# Tuning a minibinder against a blue-light-activated protein

The target is a blue-light-activated protein from Alphaproteobacteria, and the sequence shown may be a single domain of it. Its binding site combines an acidic patch with a hydrophobic surface formed by helices and a loop.

Target sequence: MARRLAEVGPAGQGETVLIVDDEPSVRMLVTEVLEDLGYTAIEAADSVAGLKVLQSDVRIDLLVTDVGLPGGMNGRQMADAGRERRPDLKVLFITAYAENAVLGSGHLHPGMQVLTKPFVLETLASRIKDLIAET

Starting minibinder, 63 residues: PTHRERAFARFRRLLRSDQRRLAGLRRAEARGEGKGDPEFARESAKAASNIFYLLEFLRILSQ

The two are predicted to dock like this:
């Protein structure tokens, strides 16, 4: 029997996470972690689809996004645009070491965190739980 | 089949896909393609990283 990546939390309160990444393997991985934690996952493969969800009325408690998205917006730009309608939107950026420079050298806004690839699945689960549970 | 059995099957399909992707990139590299090309290096690193994550998750699921 597969062990859950985190201890069983309370049944979800309808917490919903949007995952945006162009790699199907990463989206599937994050989706499984989210489901193990008891959250609902919505997937998008690029910034256009992701922003469309962020601009809708769908509940989104956390955005998990790659920074290096293909197309017109990178993940930071998409997150900033999403916060115009969702000022309390929490964001977890998943980034390669080289992509840290795209996020800039300044401090991230409150409610934004970074997870550098490669990462351990337990770290991903912990960051997701922490972001949803606070601020 | 259960939700976990369906997830296991999906992860295995994605794993095979990334393994084929990486093998193709390594064959191209052996032919001298992609030397000094940052996009080639990035695609190779992506495929290898995906394989690592998929194998780790499949191992956890099989426990």
């Amino acid at each position: 029997m597969a062990r859950r990546l985190a201890e069983v939390g309370p049944a979800g309160q309808g917490e919903t996470v949007l995952i945006v990444d162009d790699e199907p393997s990463v989206r599937m991985l994050v989706t499984e972690v989210l489901e193990d934690l008891g959250y609902t996952a919505i997937e998008a493969a690029d910034s256009v689809a992701g922003l469309k969800v962020l601009q809708s009325d769908v509940r989104i408690d956390l955005l998990v996004t790659d920074v290096g998205l293909p197309g017109g917006m990178n993940g930071r730009q998409m997150a900033d645009a999403g916060r115009e309608r969702r000022p309390d939107l929490k964001v977890l950026f998943i980034t390669a070491y080289a992509e840290n420079a795209v996020l800039g050298s300044g401090h991230l806004h409150p409610g934004m965190q970074v997870l550098t690839k490669p990462f351990v699945l337990e770290t991903l689960a912990s960051r997701i739980k922490d972001l949803i549970a606070e601020t | 089949p259960t939700h976990r059995e369906r997830a296991f099957a999906r992860f295995r399909r994605l794993l095979r896909s990334d393994q084929r992707r990486l093998a193709g990139l390594r064959r191209a590299e052996a032919r001298g393609e992609g030397k000094g090309d940052p996009e080639f290096a990035r695609e190779s690193a992506k495929a290898a990283s995906n394989i690592f994550y998929l194998l780790e998750f499949l191992r956890i699921l099989s426990q």

At the start, the binder's first helix lays R10, F11 and L14 against target M28. Its second helix brings Y53 and F57 to target L29, while binder R21, K46 and N50 make polar contacts with target E23.

Every structure here is predicted, and every outcome is inferred from those predictions rather than measured. Each step applies one or more swaps to the binder and compares the result with the running best.

## 1. Y53M

Q: What happens when methionine replaces a tyrosine in the second helix?

A: Y53M ranks far better and becomes the running best. The tyrosine rests against target L29 and F119 and hydrogen-bonds to the F119 backbone. Methionine gives up that bond and lies against target P118 and F119. Binder S49, L54 and E56 also gain contacts with target P118, L29 and V120, respectively. A slimmer, flexible side chain may let the helix settle more closely.

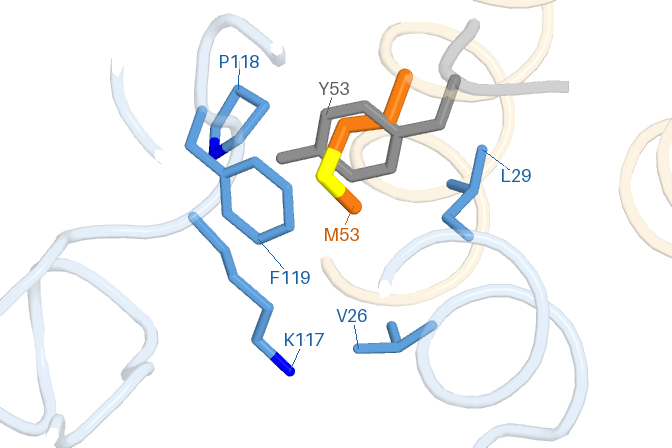
Y53M near target L29, P118 and F119, with the old side chain gray, the new one orange and target residues blue. Throughout, dashed lines are the polar contacts of just the one model drawn; only those that persist from model to model count as bonds in the text.

## 2. R42L

Q: How does leucine compare with arginine earlier in that helix?

A: R42L ranks about the same, so the running best keeps R42. Arginine forms a salt bridge with target E99, whereas leucine only grazes target A96. That bridge appears to contribute little.

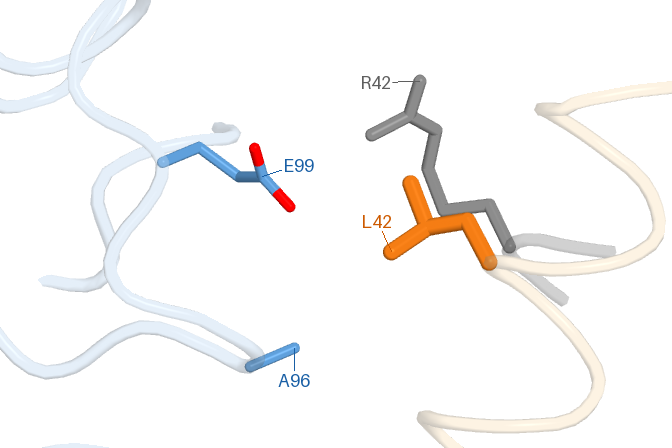
R42L beside target A96 and E99.

## 3. F52P+M53F

Q: What follows from proline at binder position 52 and phenylalanine at 53?

A: F52P+M53F scores far below the running best and is dropped. Position 52 loses its contact with target P118, and position 53 trades P118 for target L29 while keeping F119. Binder S49 also leaves P118, although binder K46 and N50 gain polar contacts. A looser fit around P118 could be the cost, but this step alone cannot separate the swaps.

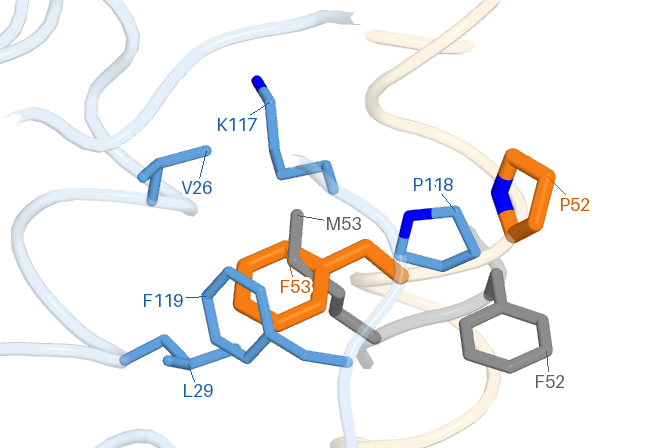
F52P+M53F near target L29, P118 and F119.

## 4. S49Y+E56M

Q: How does the second helix fare with tyrosine at 49 and methionine at 56?

A: S49Y+E56M ranks far worse, and neither swap is kept. Tyrosine reaches target K117 as well as the P118 that serine touches. Methionine loses the glutamate's contacts with target V120 and L121, including a backbone hydrogen bond. Binder M53 parts from target P118, and binder L54 from target L29. The bulky ring may prop the helix away, though either swap could contribute.

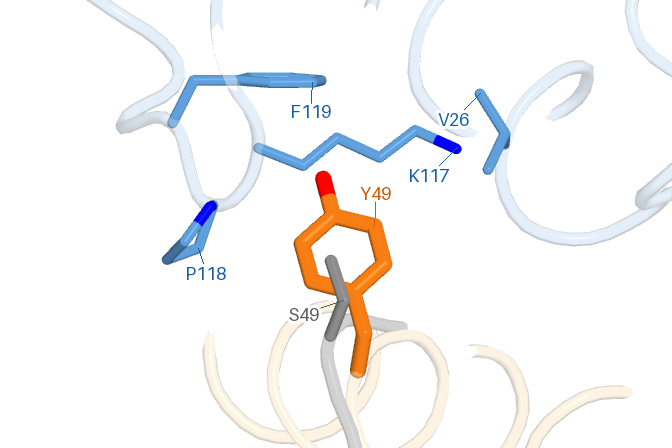
S49Y beside target K117, P118 and F119.

## 5. D18T

Q: What if threonine replaces an aspartate in the first helix?

A: With D18T, predicted affinity is far lower, so D18 stays. The aspartate sits near the like charge of target E23 but hydrogen-bonds to target S25. Threonine makes no lasting contact, and binder E56 loses its bond to the target L121 backbone. The hydrogen bond to S25 seems to outweigh any repulsion.

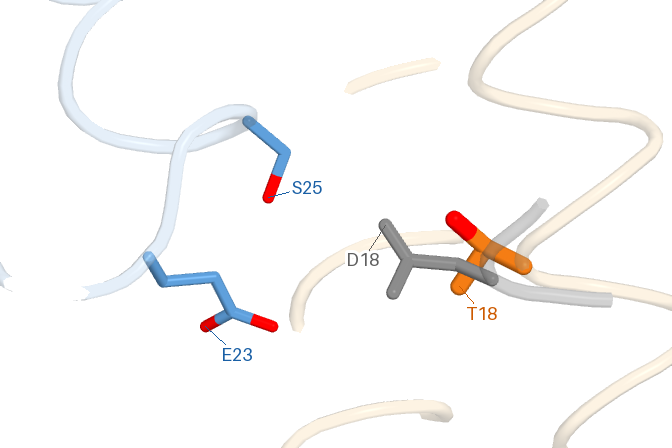
D18T with target E23 and S25.

## 6. Q63W

Q: What does tryptophan do at the binder's C-terminus?

A: Q63W is expected to hurt and is set aside. The glutamine has no stable target contact, and tryptophan only brushes target M1. Elsewhere, binder F11 loses target L29 and E32, binder H3 bonds to target E35, and binder R10 pairs with target E43 while nearing the like charge of target R27. These distant changes suggest a shifted pose.

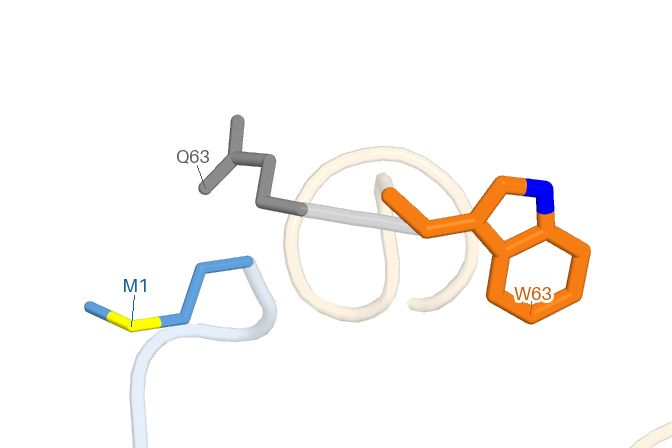
Q63W near target M1, with the old binder laid onto the new pose.

## 7. E56R

Q: What comes of reversing the charge at binder position 56?

A: E56R scores about level with the running best, which retains E56. Arginine gives up the contacts with target V120 and L121, backbone bond included, while binder K46 gains contact with target E23. Losing the glutamate's contacts therefore seems insufficient to explain step 4.

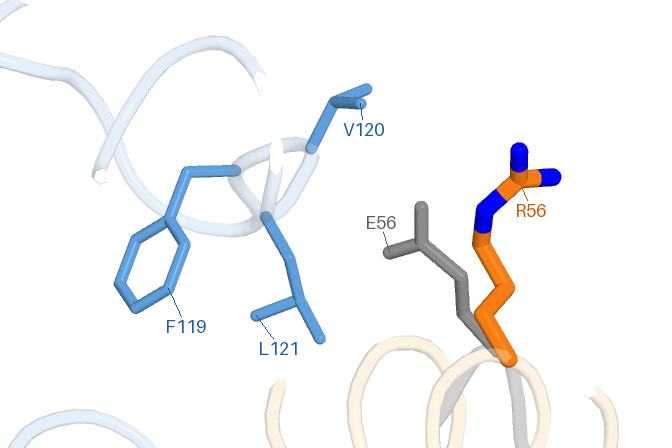
E56R near target F119, V120 and L121.

## 8. S44A

Q: How does alanine compare with serine at position 44 of the second helix?

A: S44A leaves the ranking essentially unchanged and is not adopted. Neither residue holds a contact with the target. Alanine generally favors helices, but no benefit shows here.

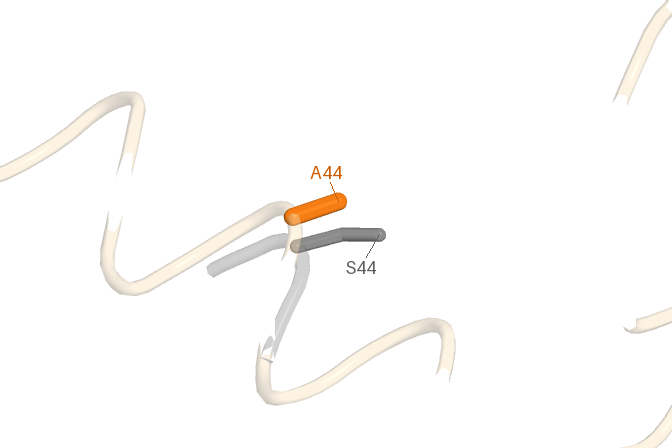
S44A, with no target residue close enough to be drawn.

## 9. L54V

Q: What happens when binder L54 is shortened to valine?

A: L54V has about the same predicted affinity, and L54 remains. Leucine sits against target S25 and L29, which valine only skims. Close packing at this spot appears dispensable.

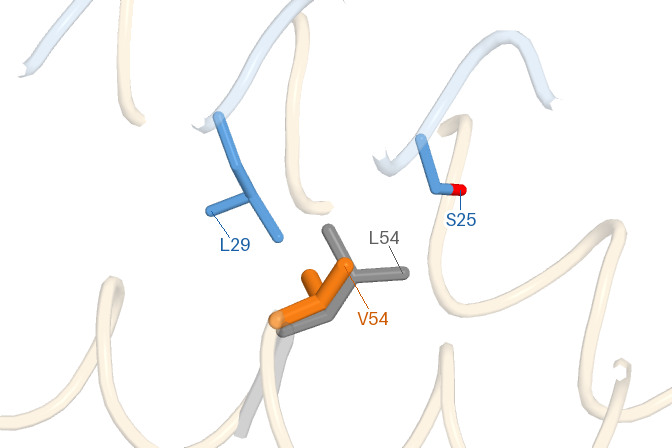
L54V beside target S25 and L29.

## 10. R10H+M53I

Q: What is the effect of histidine in the first helix together with isoleucine in the second?

A: R10H+M53I is far inferior by the score and is discarded. Histidine keeps the arginine's contact with target M28. Isoleucine keeps target P118 and F119 and adds L29, while binder S49 loses P118 and binder K46 gains a salt bridge to target E23. A branched side chain may seat the helix less well than methionine, but its effect is not isolated.

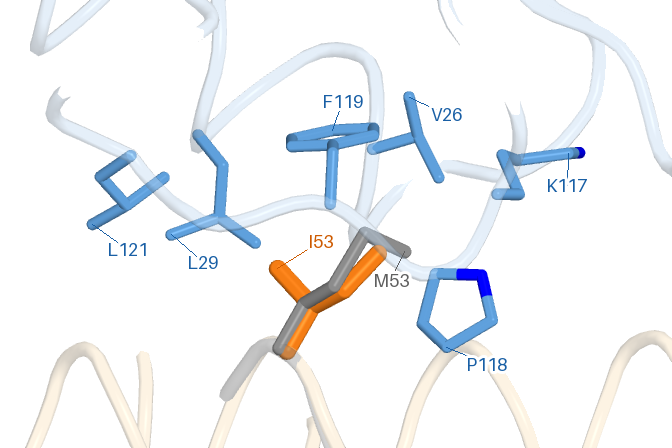
M53I among target L29, P118, F119 and L121.

## 11. R10H+S49T

Q: And if that histidine is paired with threonine at binder position 49?

A: R10H+S49T ranks worse, leaving the running best in place. Histidine again touches target M28, and threonine adds target K117 to the serine's P118 contact. Binder E56 loses target V120 and its bond to the L121 backbone. R10H appears in both this step and step 10, but never alone, so its share is uncertain.

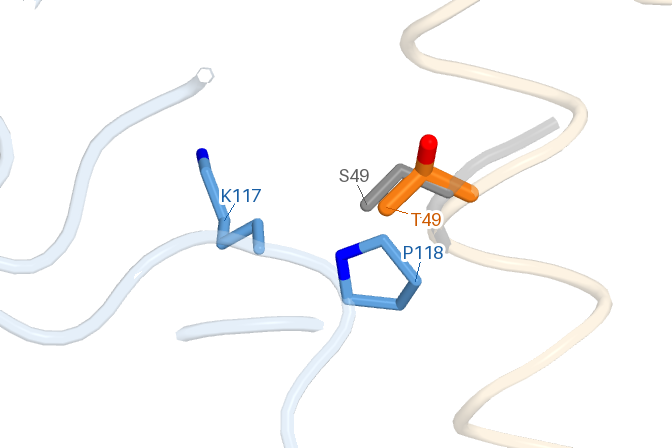
S49T beside target K117 and P118.

## 12. F52P

Q: How does proline at binder position 52 behave on its own?

A: F52P scores above the running best and is carried forward. Proline keeps the phenylalanine's contact with target P118, and binder K46 gains contact with target E23. Proline often bends a helix and may adjust the fit, though the contacts do not clearly explain the gain. This design differs from that of step 3 only at position 53, which points to M53F as the damaging swap there.

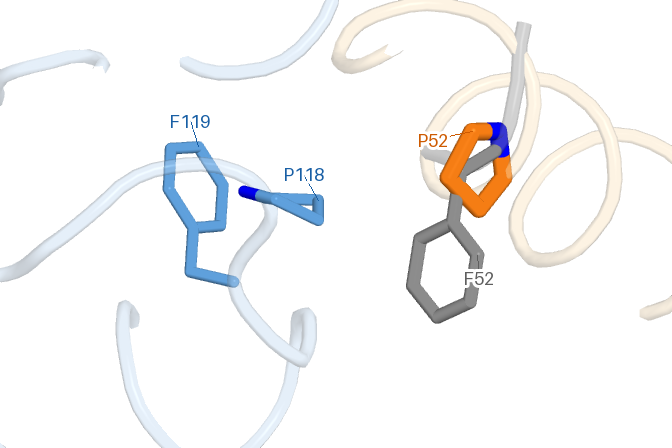
F52P beside target P118 and F119.

## 13. H3N

Q: What does asparagine do in place of histidine near the binder's N-terminus?

A: H3N ranks about even, so H3 is retained. Histidine makes only glancing contact with target E32, and asparagine makes none that persists. The position seems peripheral.

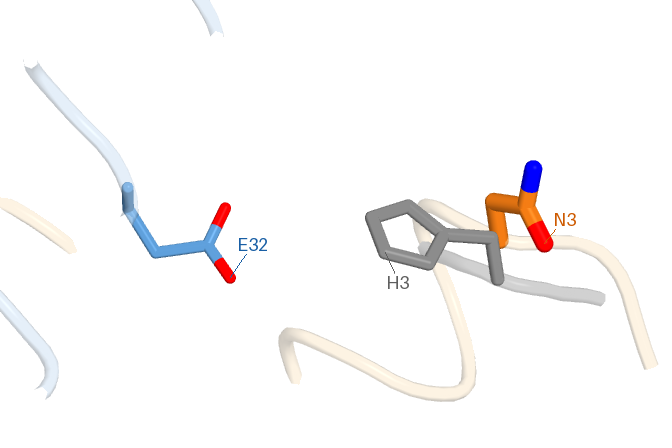
H3N near target E32.

## 14. F11N

Q: What if asparagine replaces phenylalanine in the middle of the first helix?

A: F11N is expected to hurt greatly and is rejected. The ring spans target M28, L29 and E32, whereas asparagine keeps only M28, which binder F57 now also touches. One possible cost is a polar amide pressed against a hydrophobic surface.

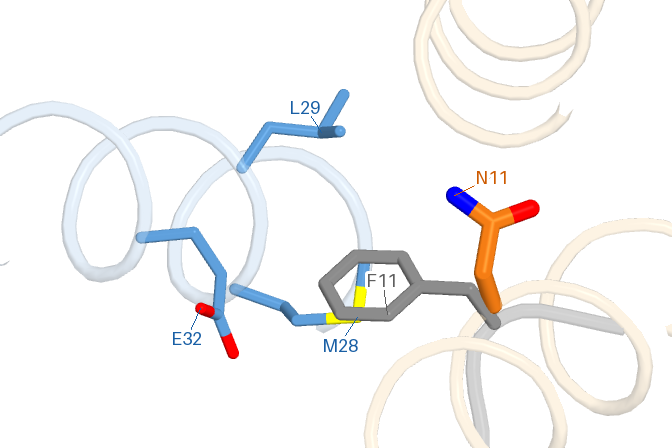
F11N with target M28, L29 and E32.

## 15. F11A+E43D

Q: How does alanine at binder position 11 fare alongside aspartate at 43?

A: F11A+E43D is superior by the score and becomes the running best. Alanine sheds the ring's contacts apart from a light touch on target M28, and D43, like E43, lies near the like charge of target E23. Binder F57 reaches M28 and binder K46 gains a salt bridge to target D66, while binder R10 loses its bridge to target E32. Neither swap can take sole credit. Since the ring can go, asparagine's polarity is a likelier explanation for step 14 than lost bulk.

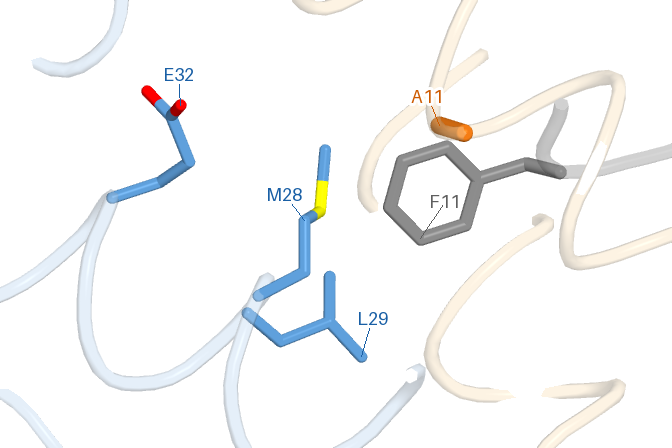
F11A with target M28, L29 and E32.

## 16. R4K+R10E

Q: What happens when two first-helix arginines become lysine and glutamate?

A: R4K+R10E scores about the same and is not kept. Position 4 loses target A6, position 10 now scarcely reaches target M28, and binder K46 loses its bridge to target D66. These contacts appear nonessential, unless the swaps offset each other.

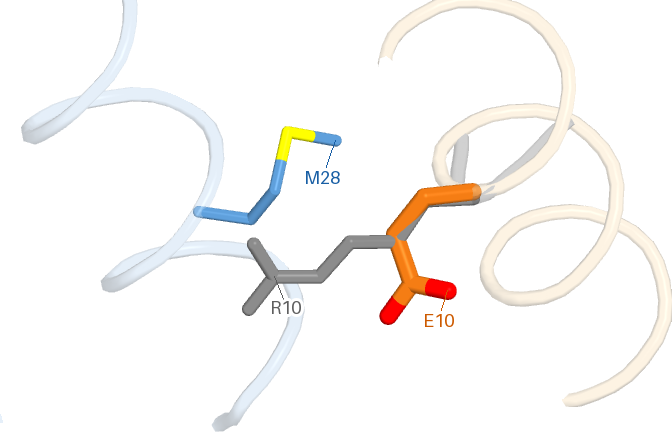
R10E beside target M28.

## The resulting design

The overall best is the design from step 15, carrying F11A+E43D+F52P+Y53M. It ranks far better than the start, and its interface is predicted with confidence.

Final sequence: PTHRERAFARARRLLRSDQRRLAGLRRAEARGEGKGDPEFARDSAKAASNIPMLLEFLRILSQ

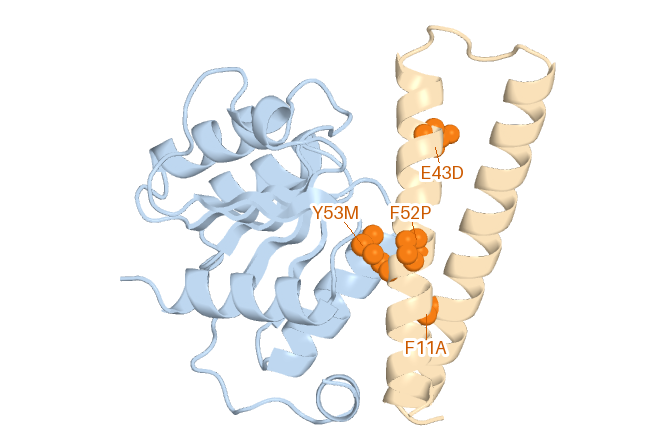
The whole final complex, with the target pale blue, the binder pale orange and side chains that differ from the start as orange spheres.

## What this target wants from a binder

The predictions favor a second helix that lies closely along target P118 and F119. Flexible methionine at binder position 53 is the clearest preference, well ahead of tyrosine or phenylalanine, with proline at 52 and a small serine retained at 49. Hydrophobic binder residues L14, L54, F57 and I60 cover the adjoining surface, including target L5, M28, L29 and L121.

At the acidic patch, the favored model sets positively charged binder R21, R42 and K46 against target D22, E23 and D66, with binder N50 hydrogen-bonding to E23. Binder D18 is worth keeping despite its charge, apparently for its bond to target S25.

The predictions disfavor threonine at binder position 18, tryptophan at 63 and asparagine at 11, where small, nonpolar alanine does well alongside D43. They also disfavor S49Y+E56M, R10H+M53I and R10H+S49T, although those warnings apply to the pairs rather than to any single swap.